The target was the nitrogen regulatory protein P-II: MFESPHPSLQTVKKVDIIVSHALLEETLSVLDVVGVSGYTVLGNASGKGDRGLSRDDLDCDYSGNYIMTVCNSDEQLNRLIDKIQPFLKKAGGIFVVTTAQWLTH

The starting binder was a nanobody: QVQLQESGGGLVMTGGSLRLSCAVSGRTSYILAVAWFRQAPGKEREFVSGMMLHGSRTYSADSVKDRFTISRDKTKNTVYLQMNSLKPEDTAVYYCAADNMYSKPRFQDANAYQYWGQGTQVTVSS

Backbone model:
């Protein structure tokens, strides 16, 4: 990776989460407890995961939600992983961590 | 593709109550967030109250949080704003807004919302 050339860019851990609709409230509660600075949720997300396909279908129980957040420290990231991993083991889902640069403002 | 229609505005005395309705129609399965904003003459549009449709999360501006309650009727695709203990400073055009995303802390930013109603006037007299 190249060094950041702009003082307003900061290196962070971007976290992308996909969980079933049934787990949305619990996942957001974990983010609140961990103290992330913010997050974004998409209402309807379709995809393929380790528990099957998610679809936007009125008769389907497999609707998913995409959540993006940012962790500013390894300690915060580790707490998030520790709290969310049991949900993923039980119900499936996606948790991806990417090193990224965040524009401060 | 998504249409919002506000209703329930009108003239009311200080201390009175009104309930605003926002009927949501069209391709509503994509909508995650609904919020109320208001704009008084000569002022910027400001956040009043909002909710996430697929959960229990609601949020209100500090100035109204003990007087206004947002709720929904899932069977009618309708979101309500119950306004109690109204004051003259609550006089404004009230707008319903909706989006397919919910972002903390951006849920209070009008620019976070793609769909808007035409507004309903609320006038609180002394």
């Amino acid at each position: 990776m190249f060094e950041s050339p702009h003082p307003s860019l900061q290196t962070v851990k971007k976290v992308d989460i996909i969980v079933s609709h049934a787990l949305l409230e619990e996942t957001l509660s974990v983010l609140d407890v961990v103290g992330v600075s913010g997050y974004t949720v998409l209402g309807n997300a379709s995809g393929k995961g380790d528990r099957g396909l998610s679809r936007d279908d009125l008769d389907c129980d497999y609707s998913g939600n995409y959540i993006m957040t940012v962790c500013n420290s390894d300690e915060q990231l580790n707490r998030l992983i520790d709290k969310i991993q049991p949900f993923l083991k039980k119900a499936g889902g996606i948790f991806v961590v990417t090193t990224a640069q965040w524009l401060t403002h | 593709q998504v249409q919002l229609q506000e209703s329930g505005g009108g003239l009311v005395m200080t201390g009175g109550s009104l309930r605003l309705s926002c009927a949501v129609s069209g391709r509503t399965s994509y909508i995650l967030a609904v919020a109320w904003f208001r704009q008084a003459p000569g002022k910027e549009r400001e956040f009043v109250s909002g909710m996430m449709l697929h959960g229990s999360r609601t949020y209100s501006a500090d100035s109204v949080k003990d007087r206004f309650t947002i709720s929904r009727d899932k069977t009618k695709n309708t979101v309500y704003l119950q306004m109690n203990s109204l004051k003259p400073e609550d006089t404004a055009v009230y707008y319903c807004a909706a989006d397919n995303m919910y972002s903390k802390p951006r849920f209070q930013d009008a620019n976070a919302y793609q769909y808007w109603g035409q507004g309903t006037q609320v006038t609180v007299s002394s």

The site comprised a target helix bearing L24, E25, L28, S29 and D32, and a strand with flanking loops, S37 to A45. The binder's CDR2 met the helix, while CDR3 paired backbone to backbone along the strand, with CDR1 beside it. Numbering is sequential along each chain, not by an antibody scheme. All structures and outcomes here were predicted by a model, and none was checked by experiment.

The first trial changed G to P at position 55 and R to F at position 57. The glycine had grazed target E25, and the arginine had formed salt bridges with target E25 and D32. The model judged binding less likely. It could not place the binder reliably, so the lost charge pairing was only a plausible cause.

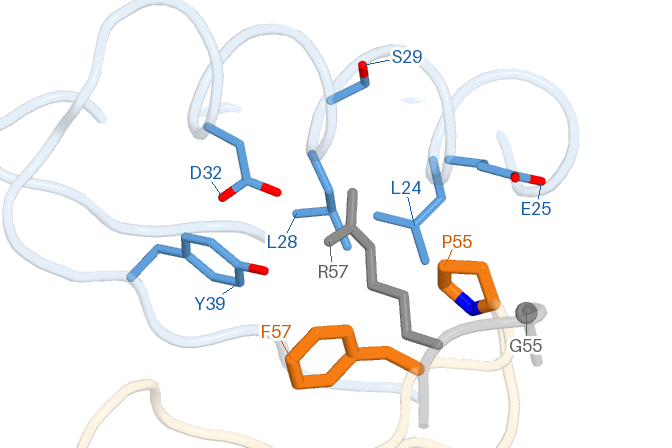
The mutations to P55 and F57 near target E25, L28 and D32, with old side chains gray, new ones orange and target residues blue. Only one of the repeated predictions is pictured each time, with dashes for its possible hydrogen bonds; only those that persist from model to model count as bonds in the text.

Trial 2 changed G to L at position 55, beside target E25, and Y to F at position 102, which lay against target Y39 and bonded to the V41 backbone. This design was more likely to bind, by the model, and became the running best. F102 kept those contacts, and L55 rested on target L24 and E25, while a shift in pose took binder M52 off L24. The leucine's packing may have helped, though neither mutation was tried alone.

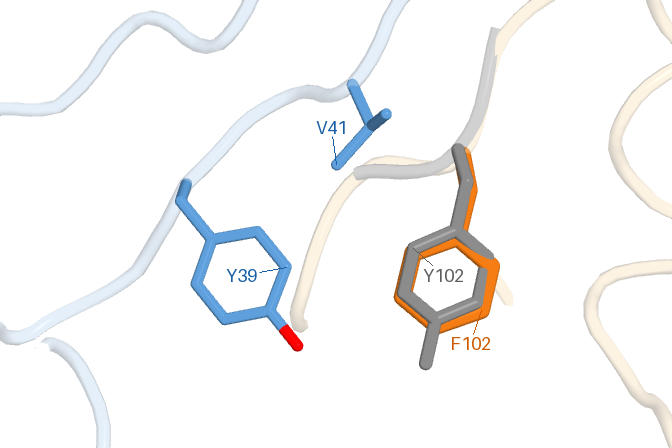
Y to F at position 102, beside target Y39 and V41.

Next came K to S at position 104 and P to N at position 105. The lysine had paired with target D32 and held Y39; the proline had brushed target S37. Predicted binding became more likely, and both mutations were carried forward. S104 added a hydrogen bond to the target's Y39 backbone, N105 made only light contact, and the pose moved, loosening binder S103 from target T40. The lysine's salt bridge was apparently dispensable.

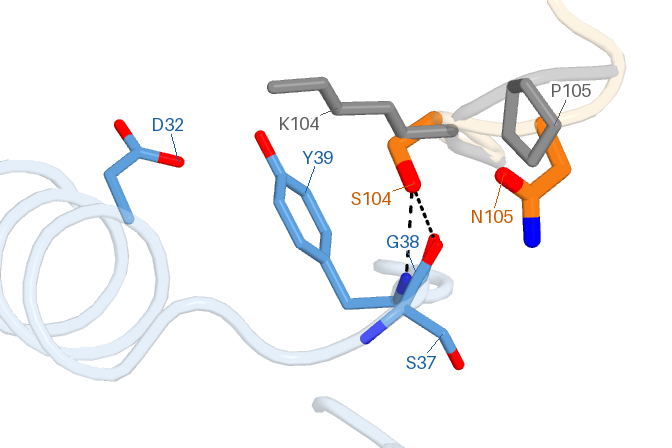
The mutations to S104 and N105, with target D32, S37, G38 and Y39.

Trial 4 combined L to V at position 32, Y to H at position 59 and F to L at position 102. L32 had leaned on target V41 and G43, while Y59 grazed target Y39 and F102 packed against it. The model rated binding far less likely and offered no dependable pose. Shrinking two hydrophobic contacts may have undermined the grip on the strand.

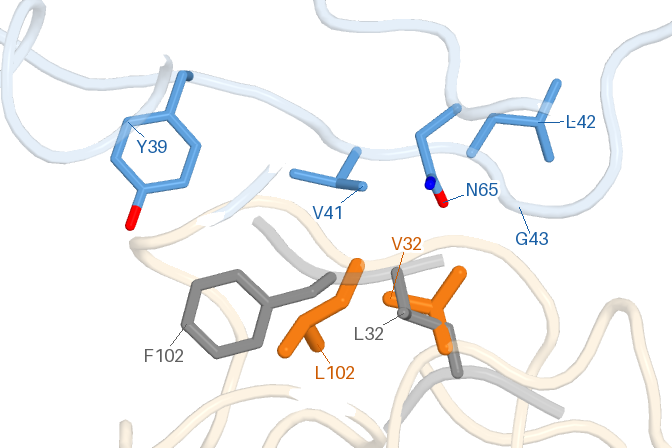
The mutations to V32 and L102, with target Y39, V41 and G43.

In trial 5, L to G at position 55 and F to Y at position 102 restored the starting residues, where leucine had covered target L24 and E25 and phenylalanine had met Y39. By the model, this was less likely to bind. Y102 kept the same contacts, but G55 only skimmed E25, and binder R57 lost a hydrogen bond to target S29, suggesting poorer contact with the helix.

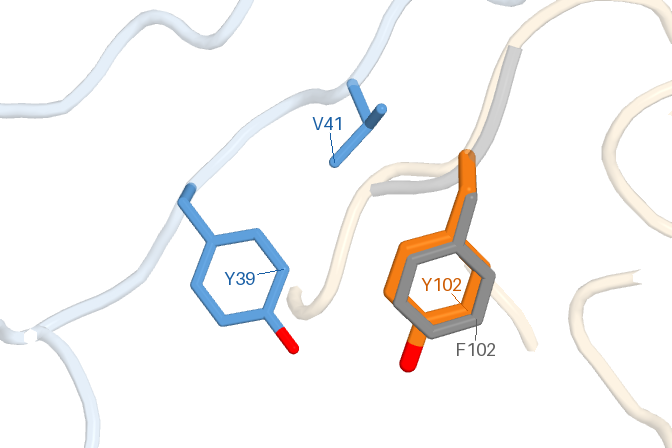
F to Y at position 102, beside target Y39 and V41.

Trial 6 changed L to N at position 32, S to R at position 56 and S to I at position 104. These had touched target V41 and G43, E25 (lightly), and Y39, respectively. The computed chance of binding fell sharply, with no trustworthy pose. Losing both a hydrophobic side chain and the hydroxyl at 104 could explain it.

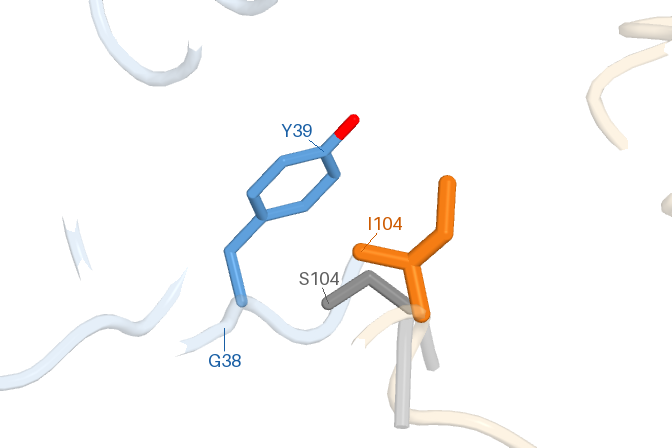
S to I at position 104, beside target G38 and Y39.

Two residues lying against target Y39 changed in trial 7: F to Y at position 102 and S to G at position 104. Binding was predicted to be far less likely, and the pose was uncertain. Since Y102 had docked before, suspicion fell on the glycine, which lacks serine's hydroxyl and loosens the backbone.

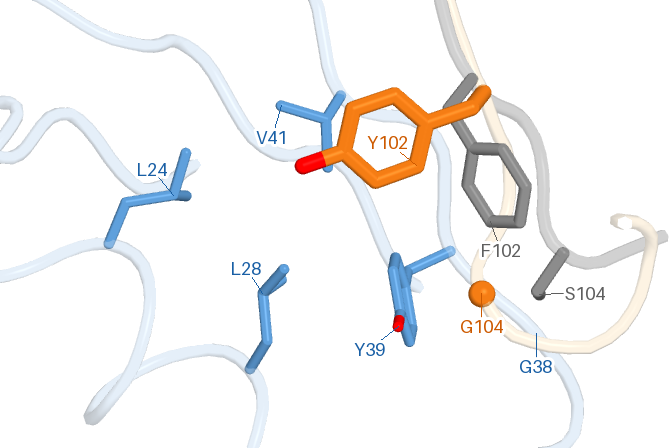
The mutations to Y102 and G104, with target G38, Y39 and V41.

Trial 8 changed L to I at position 32, against target V41 and G43, and M to V at position 101, against target L42. The model found this more likely to bind, making it the running best. The contact partners were unchanged and offered no explanation, although beta-branched residues generally suit an extended backbone.

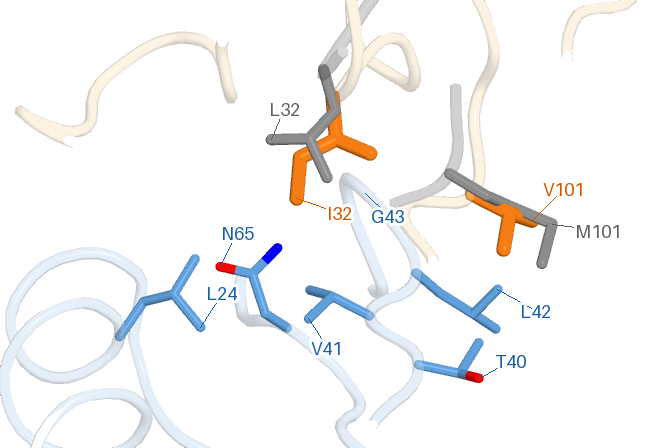
The mutations to I32 and V101, along target V41, L42 and G43.

Then came Y to R at position 30, S to R at position 56 and R to L at position 57. Y30 had rested on target N44, S56 had grazed E25, and R57 had engaged the helix at E25, L28, S29 and D32. Modelled binding was less likely. R56 formed a salt bridge with target E25, but R30 and L57 made only glancing contacts. A neighbouring arginine seemingly could not replace R57.

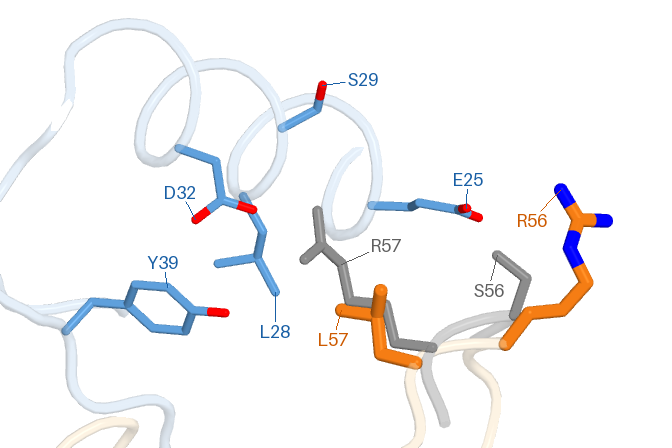
The mutations to R56 and L57, facing target E25, L28 and D32.

Trial 10 changed S to Y at position 29 and S to G at position 103, the first in faint contact with target N44, the second with Y39 and T40. The result was far less likely to bind, by the model. Both replacements remained peripheral, so the contacts did not explain the drop.

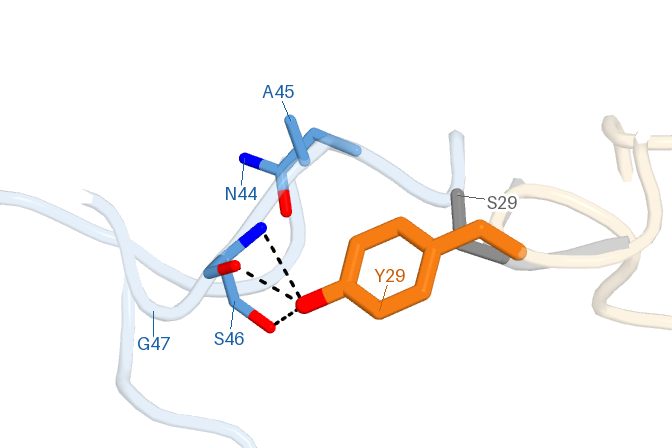
S to Y at position 29, near target N44 through G47.

The same lightly engaged serines changed in trial 11, S to A at position 29 and S to H at position 103. The predicted likelihood of binding was about the same, and the running best stayed. H103 hydrogen-bonded to target T40, and binder Y30 and N105 gained contacts with target A45 and S37, without evident net benefit.

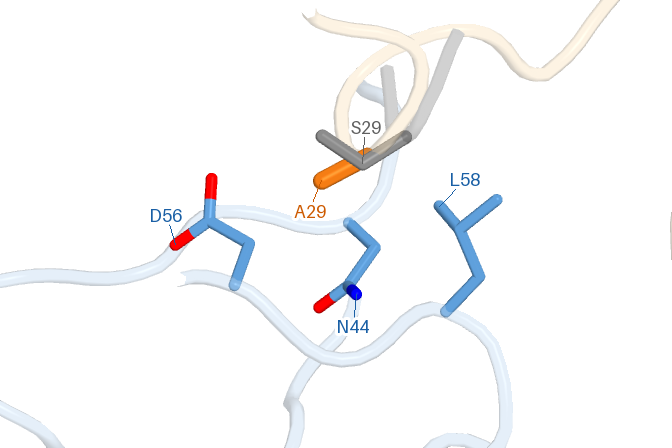
S to A at position 29, with target N44, D56 and L58.

Trial 12 changed Y to G at position 30, L to G at position 55 and N to R at position 100. Their target partners had been N44, L24 and E25, and the G43 backbone, respectively. The model saw binding as about equally likely, and nothing was kept. Both glycines gave up packing, and binder R57 traded its hydrogen bond with target S29 for one with Y39. R100 preserved the G43 bond, presumably because it used only backbone atoms.

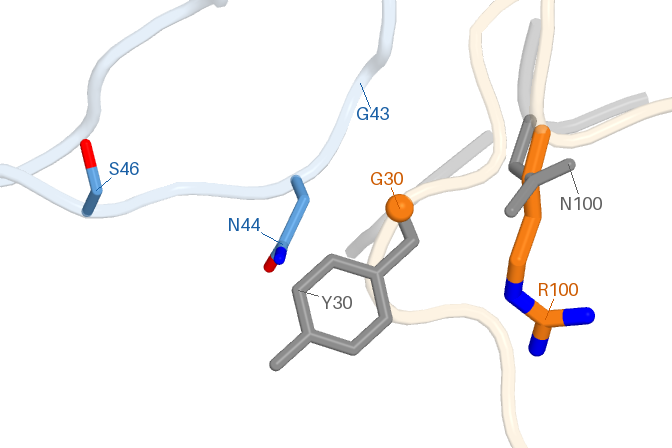
The mutations to G30 and R100, with target G43, N44 and S46.

Trial 13 brought L to Y at position 55, S to A at position 56 and S to N at position 103. The leucine had covered target L24 and E25, while the serines had scarcely reached the target. Binding came out less likely in the model. Yet Y55 extended to target L28, A56 still brushed E25, and N103 bonded to T40, so the contacts gave no clear reason.

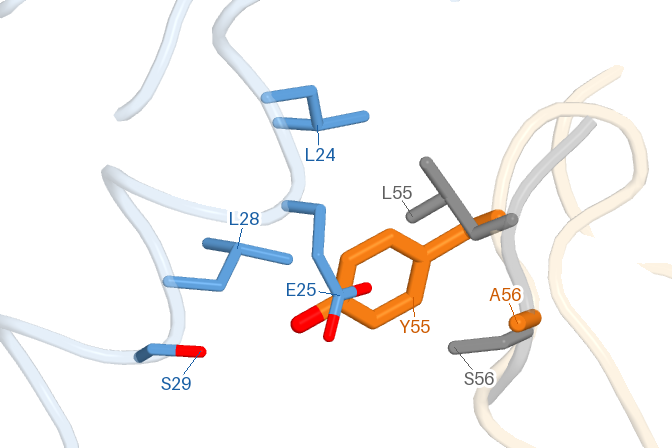
The mutations to Y55 and A56, facing target L24, E25 and L28.

In trial 14 the mutations were Y to I at position 30, I to V at position 32 and R to L at position 57, whose target partners had been N44, V41 and G43, and the helix. The model made this far less likely to bind. All three replacements touched the target only lightly; the vanished salt bridges and thinner packing probably both contributed.

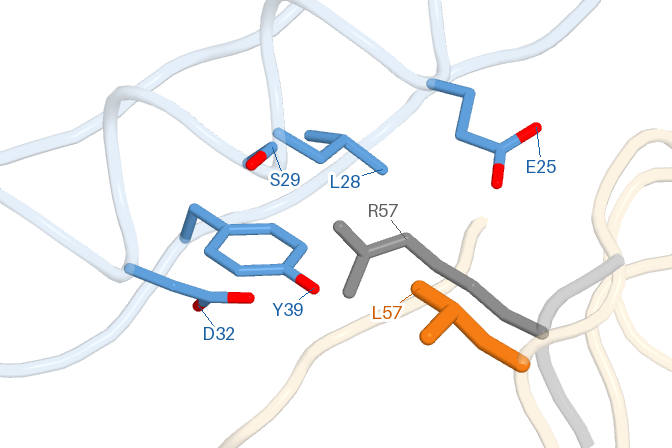
R to L at position 57, facing target E25, L28 and D32.

Trial 15 changed R to K at position 57, which had bridged target E25 and D32, and S to D at position 104, which had bonded to target Y39. Predicted binding was much less likely. D104 retained the hydrogen bonds, but K57 kept only the D32 bridge. Lysine may have been unable to span both acids, and the aspartate may have been repelled by target D32.

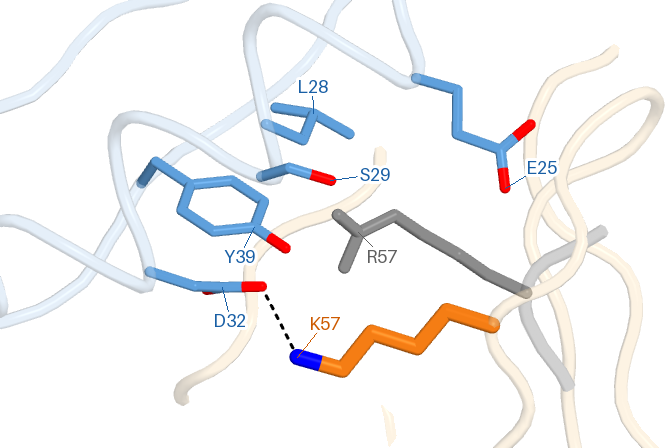
R to K at position 57, facing target E25, L28 and D32.

Trial 16 paired S to L at position 29, which had grazed target N44, with R to Y at position 57, the partner of both helix acids. By the model, the chance of binding dropped steeply. L29 only brushed target A45. Y57 packed against target E25 and L28 and hydrogen-bonded to S29 and D32 there, suggesting that such contacts could not substitute for positive charge.

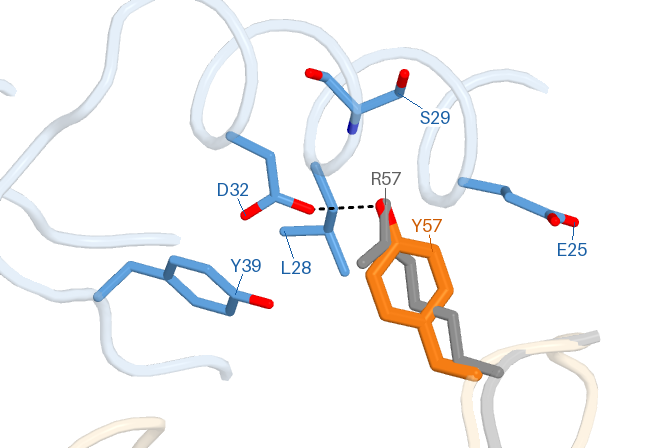
R to Y at position 57, facing target E25, L28, S29 and D32.

Next were I to N at position 32, which had rested on target V41 and G43, and S to T at position 103, loosely beside target Y39 and T40. This was computed to be far less likely to bind. T103 stayed peripheral. N32 met target L42 and bonded to the G43 backbone, while binder N100 lost its own bond to G43, so the asparagine may have disrupted the strand pairing.

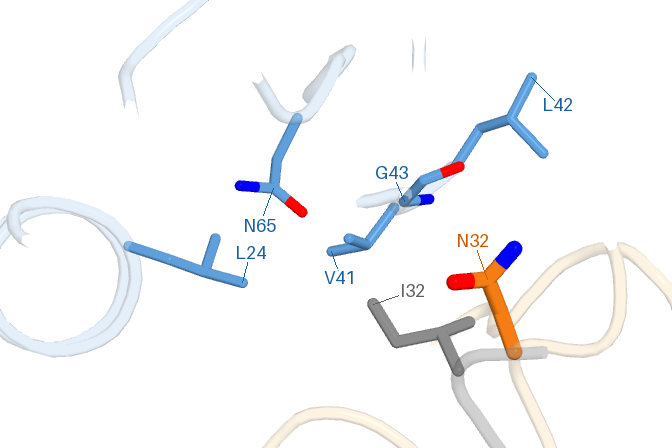
I to N at position 32, beside target V41, L42 and G43.

Trial 18 changed Y to G at position 30, A to M at position 33 and S to D at position 103. Y30 had lain on target N44, A33 had no persistent target contact, and S103 had skimmed Y39 and T40. The model judged binding more likely, and all three were kept. D103 hydrogen-bonded to target T40, while G30 made little contact and M33 no lasting one. Binder M52 and F102 gained packing on target V41, and R57 bonded to target Y39. The interface may have settled more snugly, but no single mutation could be credited.

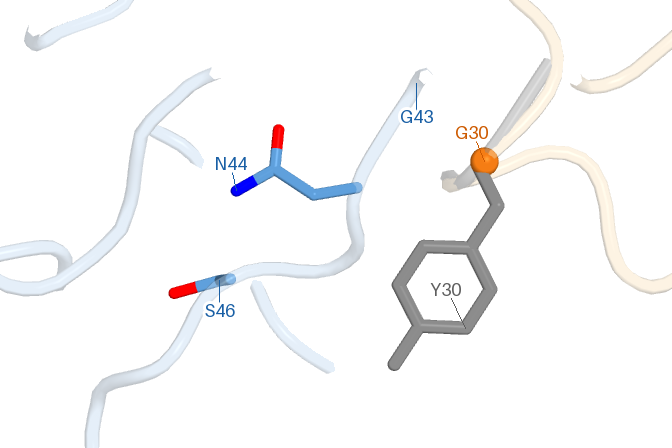
Y to G at position 30, near target G43, N44 and S46.

That design was the overall best, with a confidently modelled interface, and was predicted to be far more likely to bind than the start: QVQLQESGGGLVMTGGSLRLSCAVSGRTSGIIMVAWFRQAPGKEREFVSGMMLHLSRTYSADSVKDRFTISRDKTKNTVYLQMNSLKPEDTAVYYCAADNVFDSNRFQDANAYQYWGQGTQVTVSS

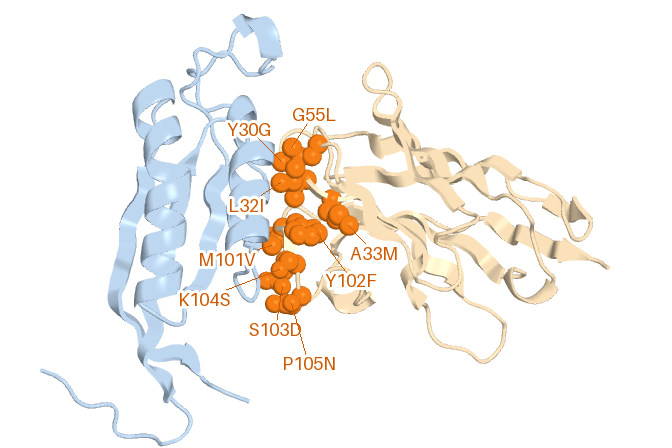
The final complex, with the target pale blue, the binder pale orange and side chains that differ from the start as orange spheres.

At the target helix, the predictions favored arginine at binder position 57, bridging E25 and D32 while lying across L28, with hydrophobic M52 and L55 nearby. Along the target strand, they favored backbone pairing from binder positions 100, 102 and 104 to G43, V41 and Y39. Around those bonds, the preferred side chains were isoleucine at 32, valine at 101 against target L42, an aromatic ring at 102 against Y39 and V41, and a small hydroxyl-bearing residue at 104. Polar D103 and N105 added bonds to target T40 and S37, though such bonds also appeared in designs that did not improve.

The changes to avoid, each seen only alongside other mutations, were replacing R57, even with lysine, making position 32 smaller or polar, removing the ring at 102, and putting glycine at 103 or 104.